Biochemist: The target is a HicB family protein from Alphaproteobacteria: MIFEFGNEAMDLREYKGHSAVIEFDDEDEIFVGHVAGVTDLVGFHAKTVTGLETAFHEAVDDYLRILAKAAG

The starting nanobody, numbered sequentially, is: QVQLQESGGGLVQTGGSLRLSCKASGRTSDIYQLAWSRQAPGKQREFVASIFWKSGTTYYSGSVKGRFTVSRDNAKETVYLQMNDLKPEDSAVYYCAAVALGEERPFGPDSVYWGRGTQVTVSS

The predicted pose of the binder on its target:
Amino acid sequence: MIFEFGNEAMDLREYKGHSAVIEFDDEDEIFVGHVAGVTDLVGFHAKTVTGLETAFHEAVDDYLRILAKAAG
Amino acid sequence: QVQLQESGGGLVQTGGSLRLSCKASGRTSDIYQLAWSRQAPGKQREFVASIFWKSGTTYYSGSVKGRFTVSRDNAKETVYLQMNDLKPEDSAVYYCAAVALGEERPFGPDSVYWGRGTQVTVSS
Repeated sequence: MIFEFGNEAMDLREYKGHSAVIEFDDEDEIFVGHVAGVTDLVGFHAKTVTGLETAFHEAVDDYLRILAKAAG
Repeated sequence: QVQLQESGGGLVQTGGSLRLSCKASGRTSDIYQLAWSRQAPGKQREFVASIFWKSGTTYYSGSVKGRFTVSRDNAKETVYLQMNDLKPEDSAVYYCAAVALGEERPFGPDSVYWGRGTQVTVSS
């Protein structure tokens, strides 16, 4: 797993089998990212490291809800 | 509100190249990532490539890695997809997408804005 923070990456643990691609925007002081390995585009942001993990989890959960509705 | 306009699609032979463009307009200051996805007939839309707006860092799906390159021109608020070594399985409608900060909040999932798409057809 690779993480970046400006030129450095952030490492978030997998959540429900998904990982994140993360970048820090040092000009706006905000983390931005997307859920890796999914066929859809699922993005999220956070202003803090603690919020980043929560935002990532929320993004994955929202994606999984959409998939569940499509399946049935 | 973000609007996206794709262009550059067309018909090309196997092994050929095309360059797609996506111009963003509207409230573009909140965009932090631009991406390309594609949808072939009878298939779900799939992620192709993305670029983080400010850093220029890129990410690619395995199926296009090494053949496609995403790039940006911040002065024109435009993102490009250079597609080389095209194969019939690359035939699809290609959509530009922008990921933008939603409401002003400390964290959360963000809105995705989609373009109308541009057709790419790769013939044998």

Structural biologist: Every structure and binding effect here, however plausible, is computed rather than measured.

Biochemist: What does Y32I+S50T do to the nanobody?

Structural biologist: It is predicted to be deleterious. In CDR1, Y32 lies against target V32 and hydrogen-bonds to the target's F44 backbone, while S50 in CDR2 grazes target H34. The variant has no reliable placement, perhaps because isoleucine cannot make that bond.

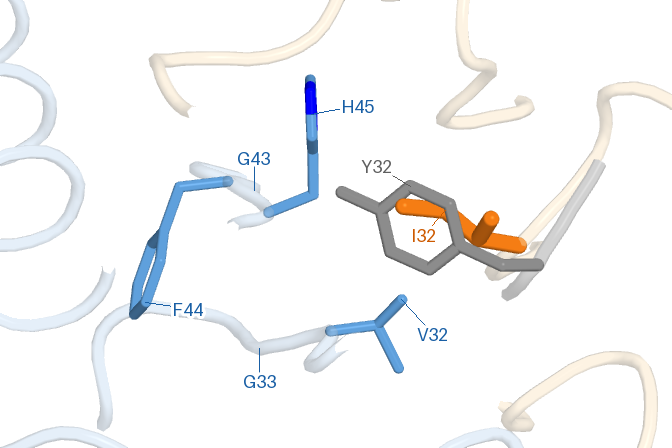
Y32I near target V32 and F44, with the old side chain gray, the new one orange and target residues blue. The close-ups each come from a single predicted structure, whose polar contacts are dashed; the text goes by what most predictions agree on, which may be fewer bonds.

Biochemist: And F52G+L101I?

Structural biologist: That is predicted to be strongly deleterious, again without a dependable pose. F52 in CDR2 covers target V21, E23, V32 and G33, and L101 in CDR3 meets target I30 and H45. Glycine probably leaves the first patch bare.

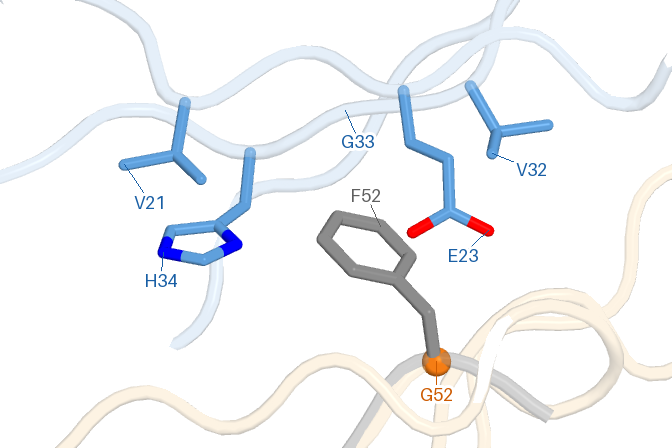
F52G, overlaid on the reference pose, with target V21, E23 and V32.

Biochemist: What about F107Y+S111L in CDR3?

Structural biologist: The pair is predicted to be strongly beneficial and becomes the reference. The pose shifts, and the ring at 107 trades target A46, G51, T54 and A55 for F44, E58, A59 and D62, where a hydroxyl may suit the acidic surroundings. L111 rests on target G43, F44 and H45, whereas serine had no stable partner. Either mutation could be responsible.

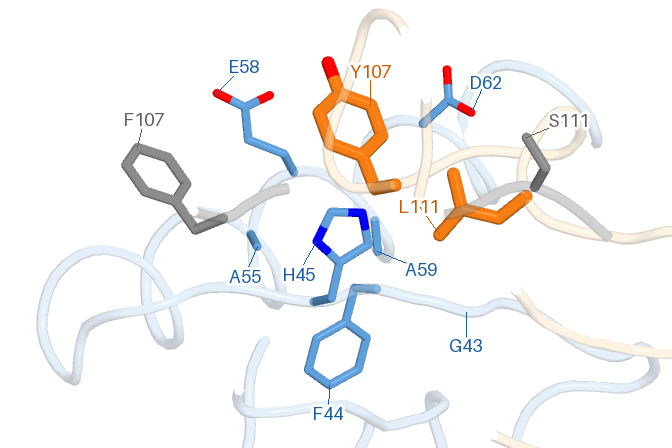
F107Y+S111L with target F44, H45, E58 and D62, the old binder overlaid on the new pose.

Biochemist: How does G102V+L111V compare?

Structural biologist: It is predicted to be deleterious. In CDR3, G102's backbone hydrogen bond to target H45 fades to a glancing contact, and V111 loses leucine's packing as the pose moves. Valine may be too short at 111 or too restrictive at 102.

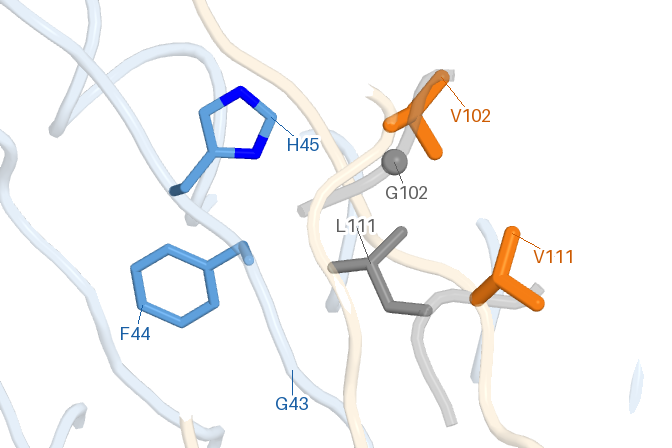
G102V+L111V beside target G43, F44 and H45.

Biochemist: Suppose the step is F52W+Y107R?

Structural biologist: The combination is predicted to be strongly deleterious, with no trustworthy pose. Both original rings pack against the target. Tryptophan may crowd the patch around target V21 and V32, and arginine may poorly replace a ring against target F44.

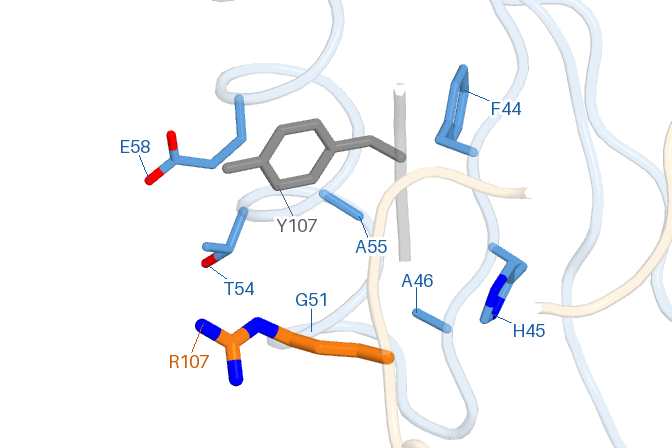
Y107R, overlaid on the reference pose, with target F44, A55 and E58.

Biochemist: And F52M+V99I?

Structural biologist: This one is predicted to be deleterious. M52 retains target E23 but gives up V21, I22 and V32. In CDR3, I99 only brushes target H34 and G43, whereas valine sat against target L41. Reduced hydrophobic contact is a possible cause.

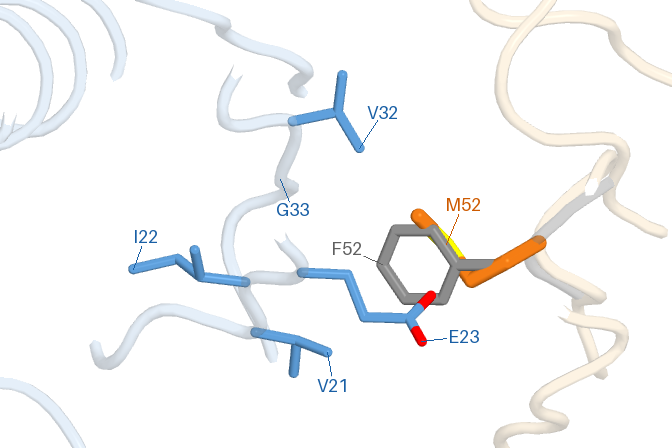
F52M beside target V21, I22, E23 and V32.

Biochemist: What happens with F52I+P109V?

Structural biologist: It is predicted to be strongly deleterious, and no convincing pose emerges. Branched isoleucine may not reproduce the flat face of F52. P109 only skims target D62 and I66, though its rigidity could help shape CDR3.

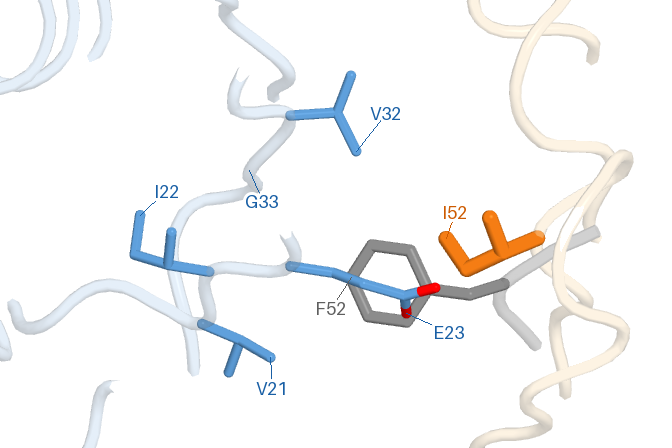
F52I near target V21, E23 and V32.

Biochemist: How about Q33E+V99I?

Structural biologist: Together they are predicted to be beneficial, and both carry forward. Q33 in CDR1 bonded to the backbone of target G33, while E33 packs against and hydrogen-bonds to target H34, a natural partner for a carboxylate. Binder Y32 regains its bond to the target's F44 backbone. I99 again trades target L41 for faint contacts, so glutamate seems the likelier contributor.

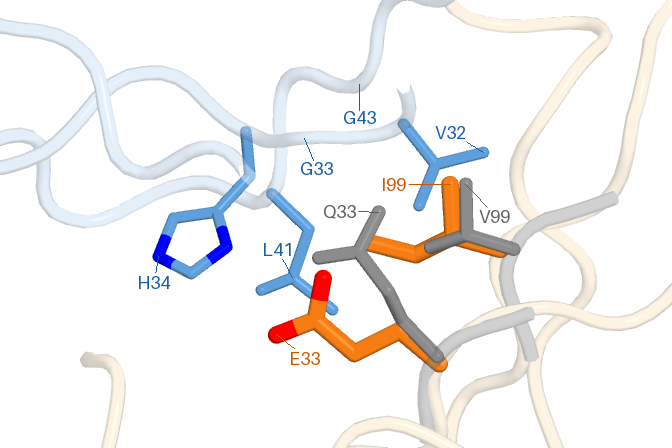
Q33E+V99I with target G33, H34, L41 and G43.

Biochemist: What does F52Y+G102R give?

Structural biologist: It is predicted to be strongly deleterious. In a shifted pose, Y52 hydrogen-bonds to target D25 and keeps V32, but leaves V21, E23 and G33. R102 loses glycine's backbone bond to target H45. The new polar contact apparently cannot compensate.

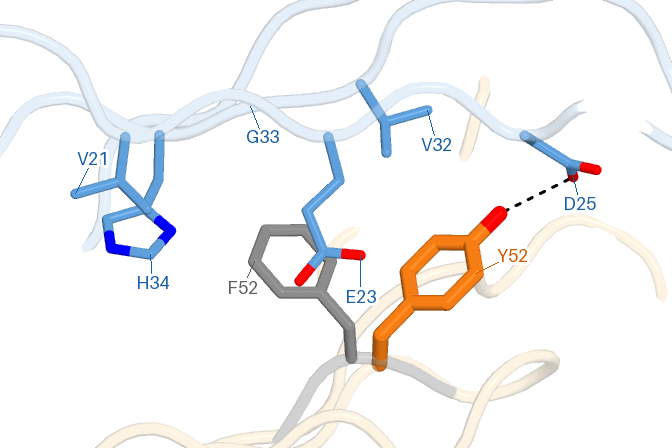
F52Y with target V21, E23, D25 and V32.

Biochemist: And E33K+Y59K?

Structural biologist: These lysines are predicted to be strongly deleterious. K33 loses the hold on target H34, and K59 in CDR2 exchanges packing on target V21 for a salt bridge with target E23. The pose moves and binder Y32 loses its bonds to the target backbone, suggesting that charge pairing cannot replace fit.

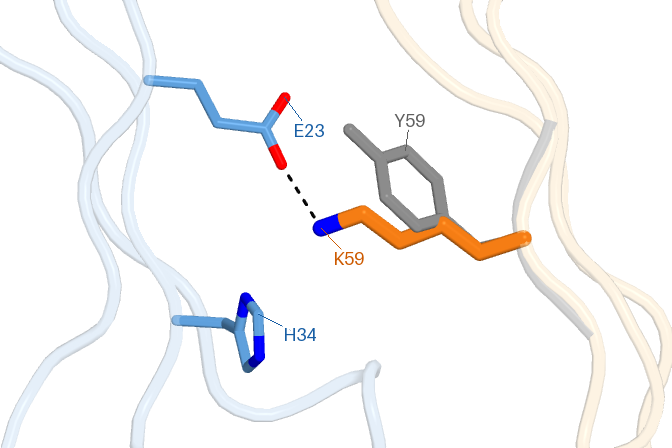
Y59K with target E23 and H34, the old binder overlaid on the new pose.

Biochemist: Where does F52M+L101V land?

Structural biologist: It is predicted to be neutral, so the reference stays. M52 again keeps only target E23, while V101 preserves leucine's contacts with target I30 and H45. Binder F47 and Y59 gain packing on target T39 and H34 respectively, which may offset the missing ring.

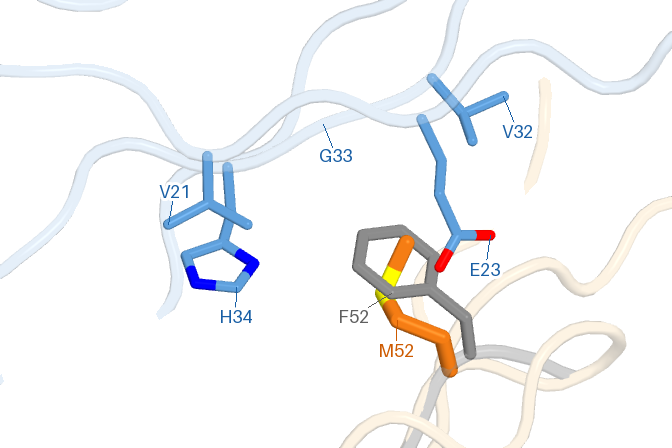
F52M with target V21, E23, V32 and G33.

Biochemist: And F52L+Y59H?

Structural biologist: That step is predicted to be strongly deleterious. L52 holds only target E23, and H59 still meets target V21. Methionine made the same lone contact in the neutral step, so that loss is an incomplete explanation. Here the pose also shifts, loosening CDR1's packing on target G33 and H34.

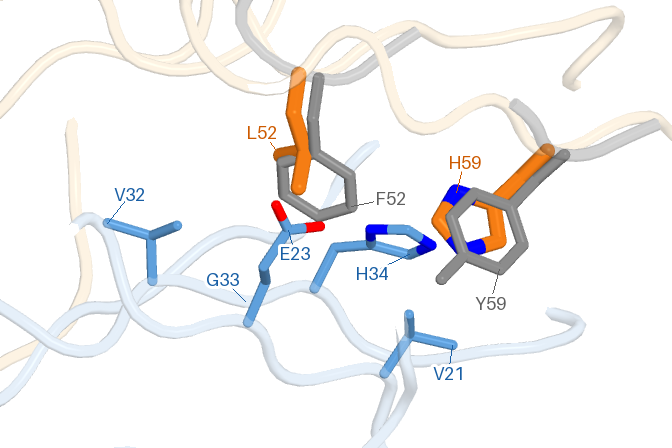
F52L+Y59H near target V21, E23 and V32.

Biochemist: What of Y107F+G108R?

Structural biologist: It is predicted to be strongly deleterious. F107 keeps target E58 but loses F44, A59 and D62. R108 lacks even glycine's faint contacts, and binder P106 loses its backbone bond to target H45. Arginine may distort the loop, so I cannot single out the missing hydroxyl.

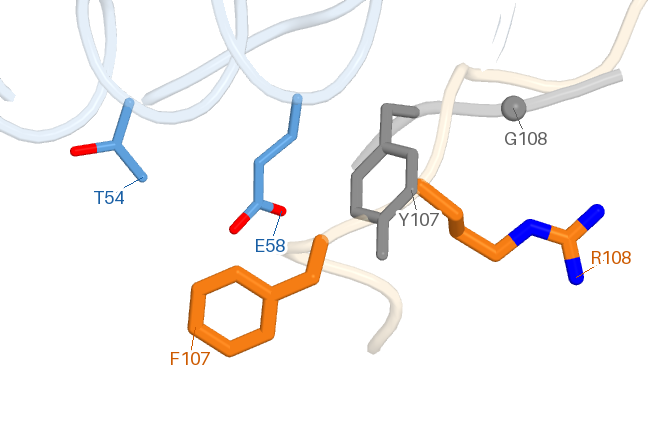
Y107F+G108R with target T54 and E58, the old binder overlaid on the new pose.

Biochemist: How does L101V+D110A fare?

Structural biologist: It is predicted to be beneficial and gives a new reference. V101 keeps target I30 and H45. D110 had no stable partner, but A110 nestles against target G43 with a backbone-to-backbone hydrogen bond. The pose shifts, bringing binder F52 and Y59 against target H34. Shedding an unpaired charge may let CDR3 sit closer, though neither mutation is isolated.

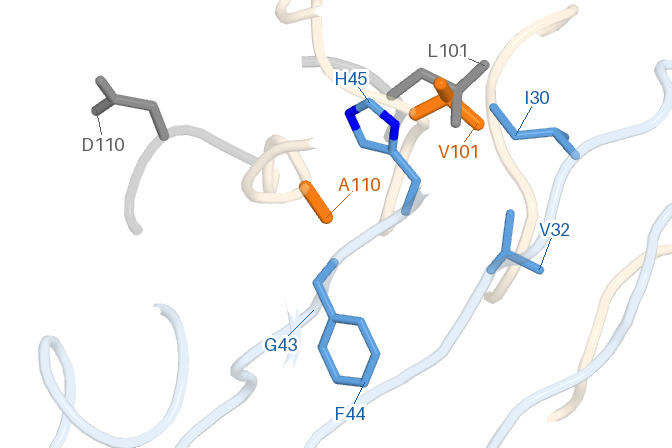
L101V+D110A with target I30, G43 and H45.

Biochemist: What about Y59L+G108N?

Structural biologist: The two are predicted to be strongly deleterious. L59 keeps target V21 but loses H34. N108 retains glycine's backbone bond to target H45 and adds further bonds there, yet binder F47 and P106 lose backbone bonds to target T39 and K47 respectively. The local gain seems to come at a wider cost.

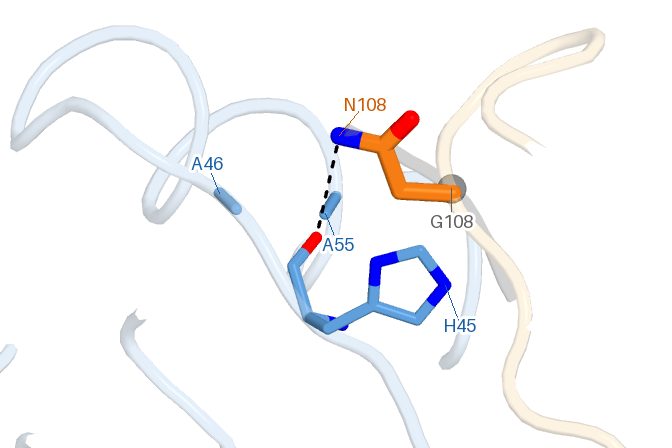
G108N beside target H45, A46 and A55.

Biochemist: And S55Y+P109L?

Structural biologist: This is predicted to be deleterious. In CDR2, Y55 replaces serine's hydrogen bond to target E23 with packing on target N7 and E23 and a bond to target D26. L109 reaches target E58, A59 and D62, whereas proline skimmed target G43 to H45. Binder Y32 loses its bonds to the target backbone, which may outweigh the gains.

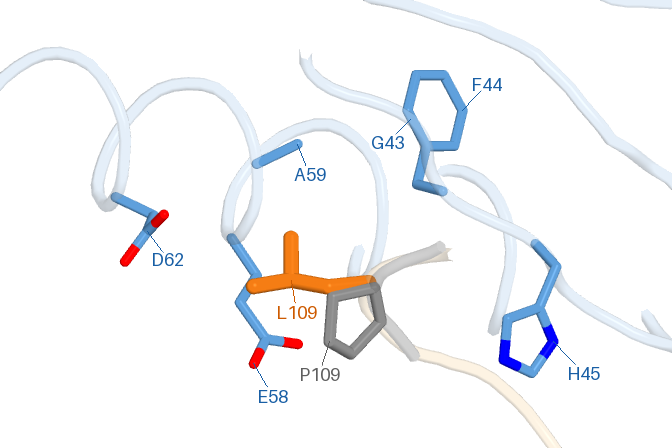
P109L with target F44, E58, A59 and D62.

Biochemist: What does Y32S+P109G do?

Structural biologist: It is predicted to be strongly deleterious. S32 still touches target V32 but loses the bonds to the target's G33 and F44 backbones, probably for lack of reach. G109 keeps proline's faint contacts, though it may loosen the loop.

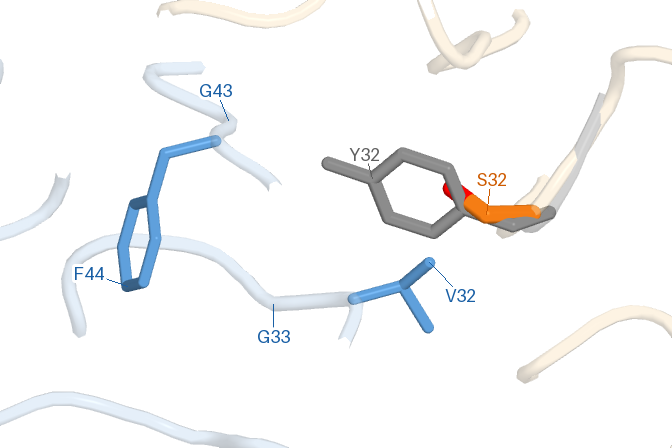
Y32S with target V32, G33 and F44.

Biochemist: And S50L+V101L?

Structural biologist: That pair is predicted to be strongly deleterious. L101 meets target I30 and H45, as valine does. L50 presses on target H34, which serine only grazed, and binder Y59 loses that contact. Crowding is possible, but these modest changes do not explain so large an effect.

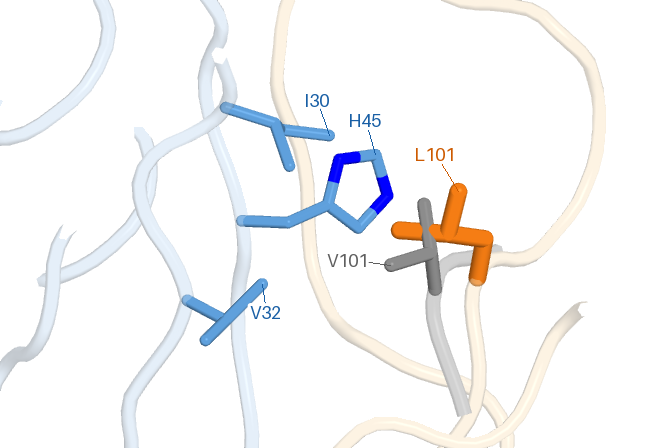
V101L with target I30, V32 and H45.

Biochemist: Which design comes out best overall?

Structural biologist: The one carrying Q33E+V99I+L101V+F107Y+D110A+S111L. It has a confident modelled interface and is predicted to be much better than the start: QVQLQESGGGLVQTGGSLRLSCKASGRTSDIYELAWSRQAPGKQREFVASIFWKSGTTYYSGSVKGRFTVSRDNAKETVYLQMNDLKPEDSAVYYCAAIAVGEERPYGPALVYWGRGTQVTVSS

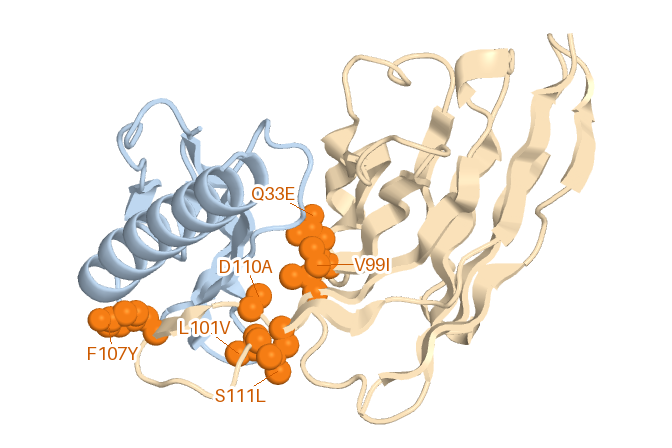
The final complex, with the target pale blue, the binder pale orange and mutated side chains as orange spheres.

Biochemist: So what does this target want from a binder?

Structural biologist: The predictions favor an aromatic cover for its strands: binder Y32 over target V32, bonding to the backbone nearby, and binder F52 and Y59 around target V21 and H34. Binder E33 bonds to that histidine, S55 and T57 bond to target E23, and K54 pairs with target D25, E27 and D28.

In CDR3 they favor small residues at 102, 108 and 110, whose backbones bond to target G43 and H45. Aliphatic side chains at 99 and 101 meet target L41 and I30, and Y107 ends up on target A46, G51, T54 and A55. L111 arrives with the largest gain but has no listed contact in the final pose, so its role is uncertain.

They disfavor shrinking binder Y32, enlarging the CDR3 glycines, or trading packing for charge. Replacing F52 is at best neutral, in a step with methionine. Because the mutations come in pairs, each single-position preference remains an inference.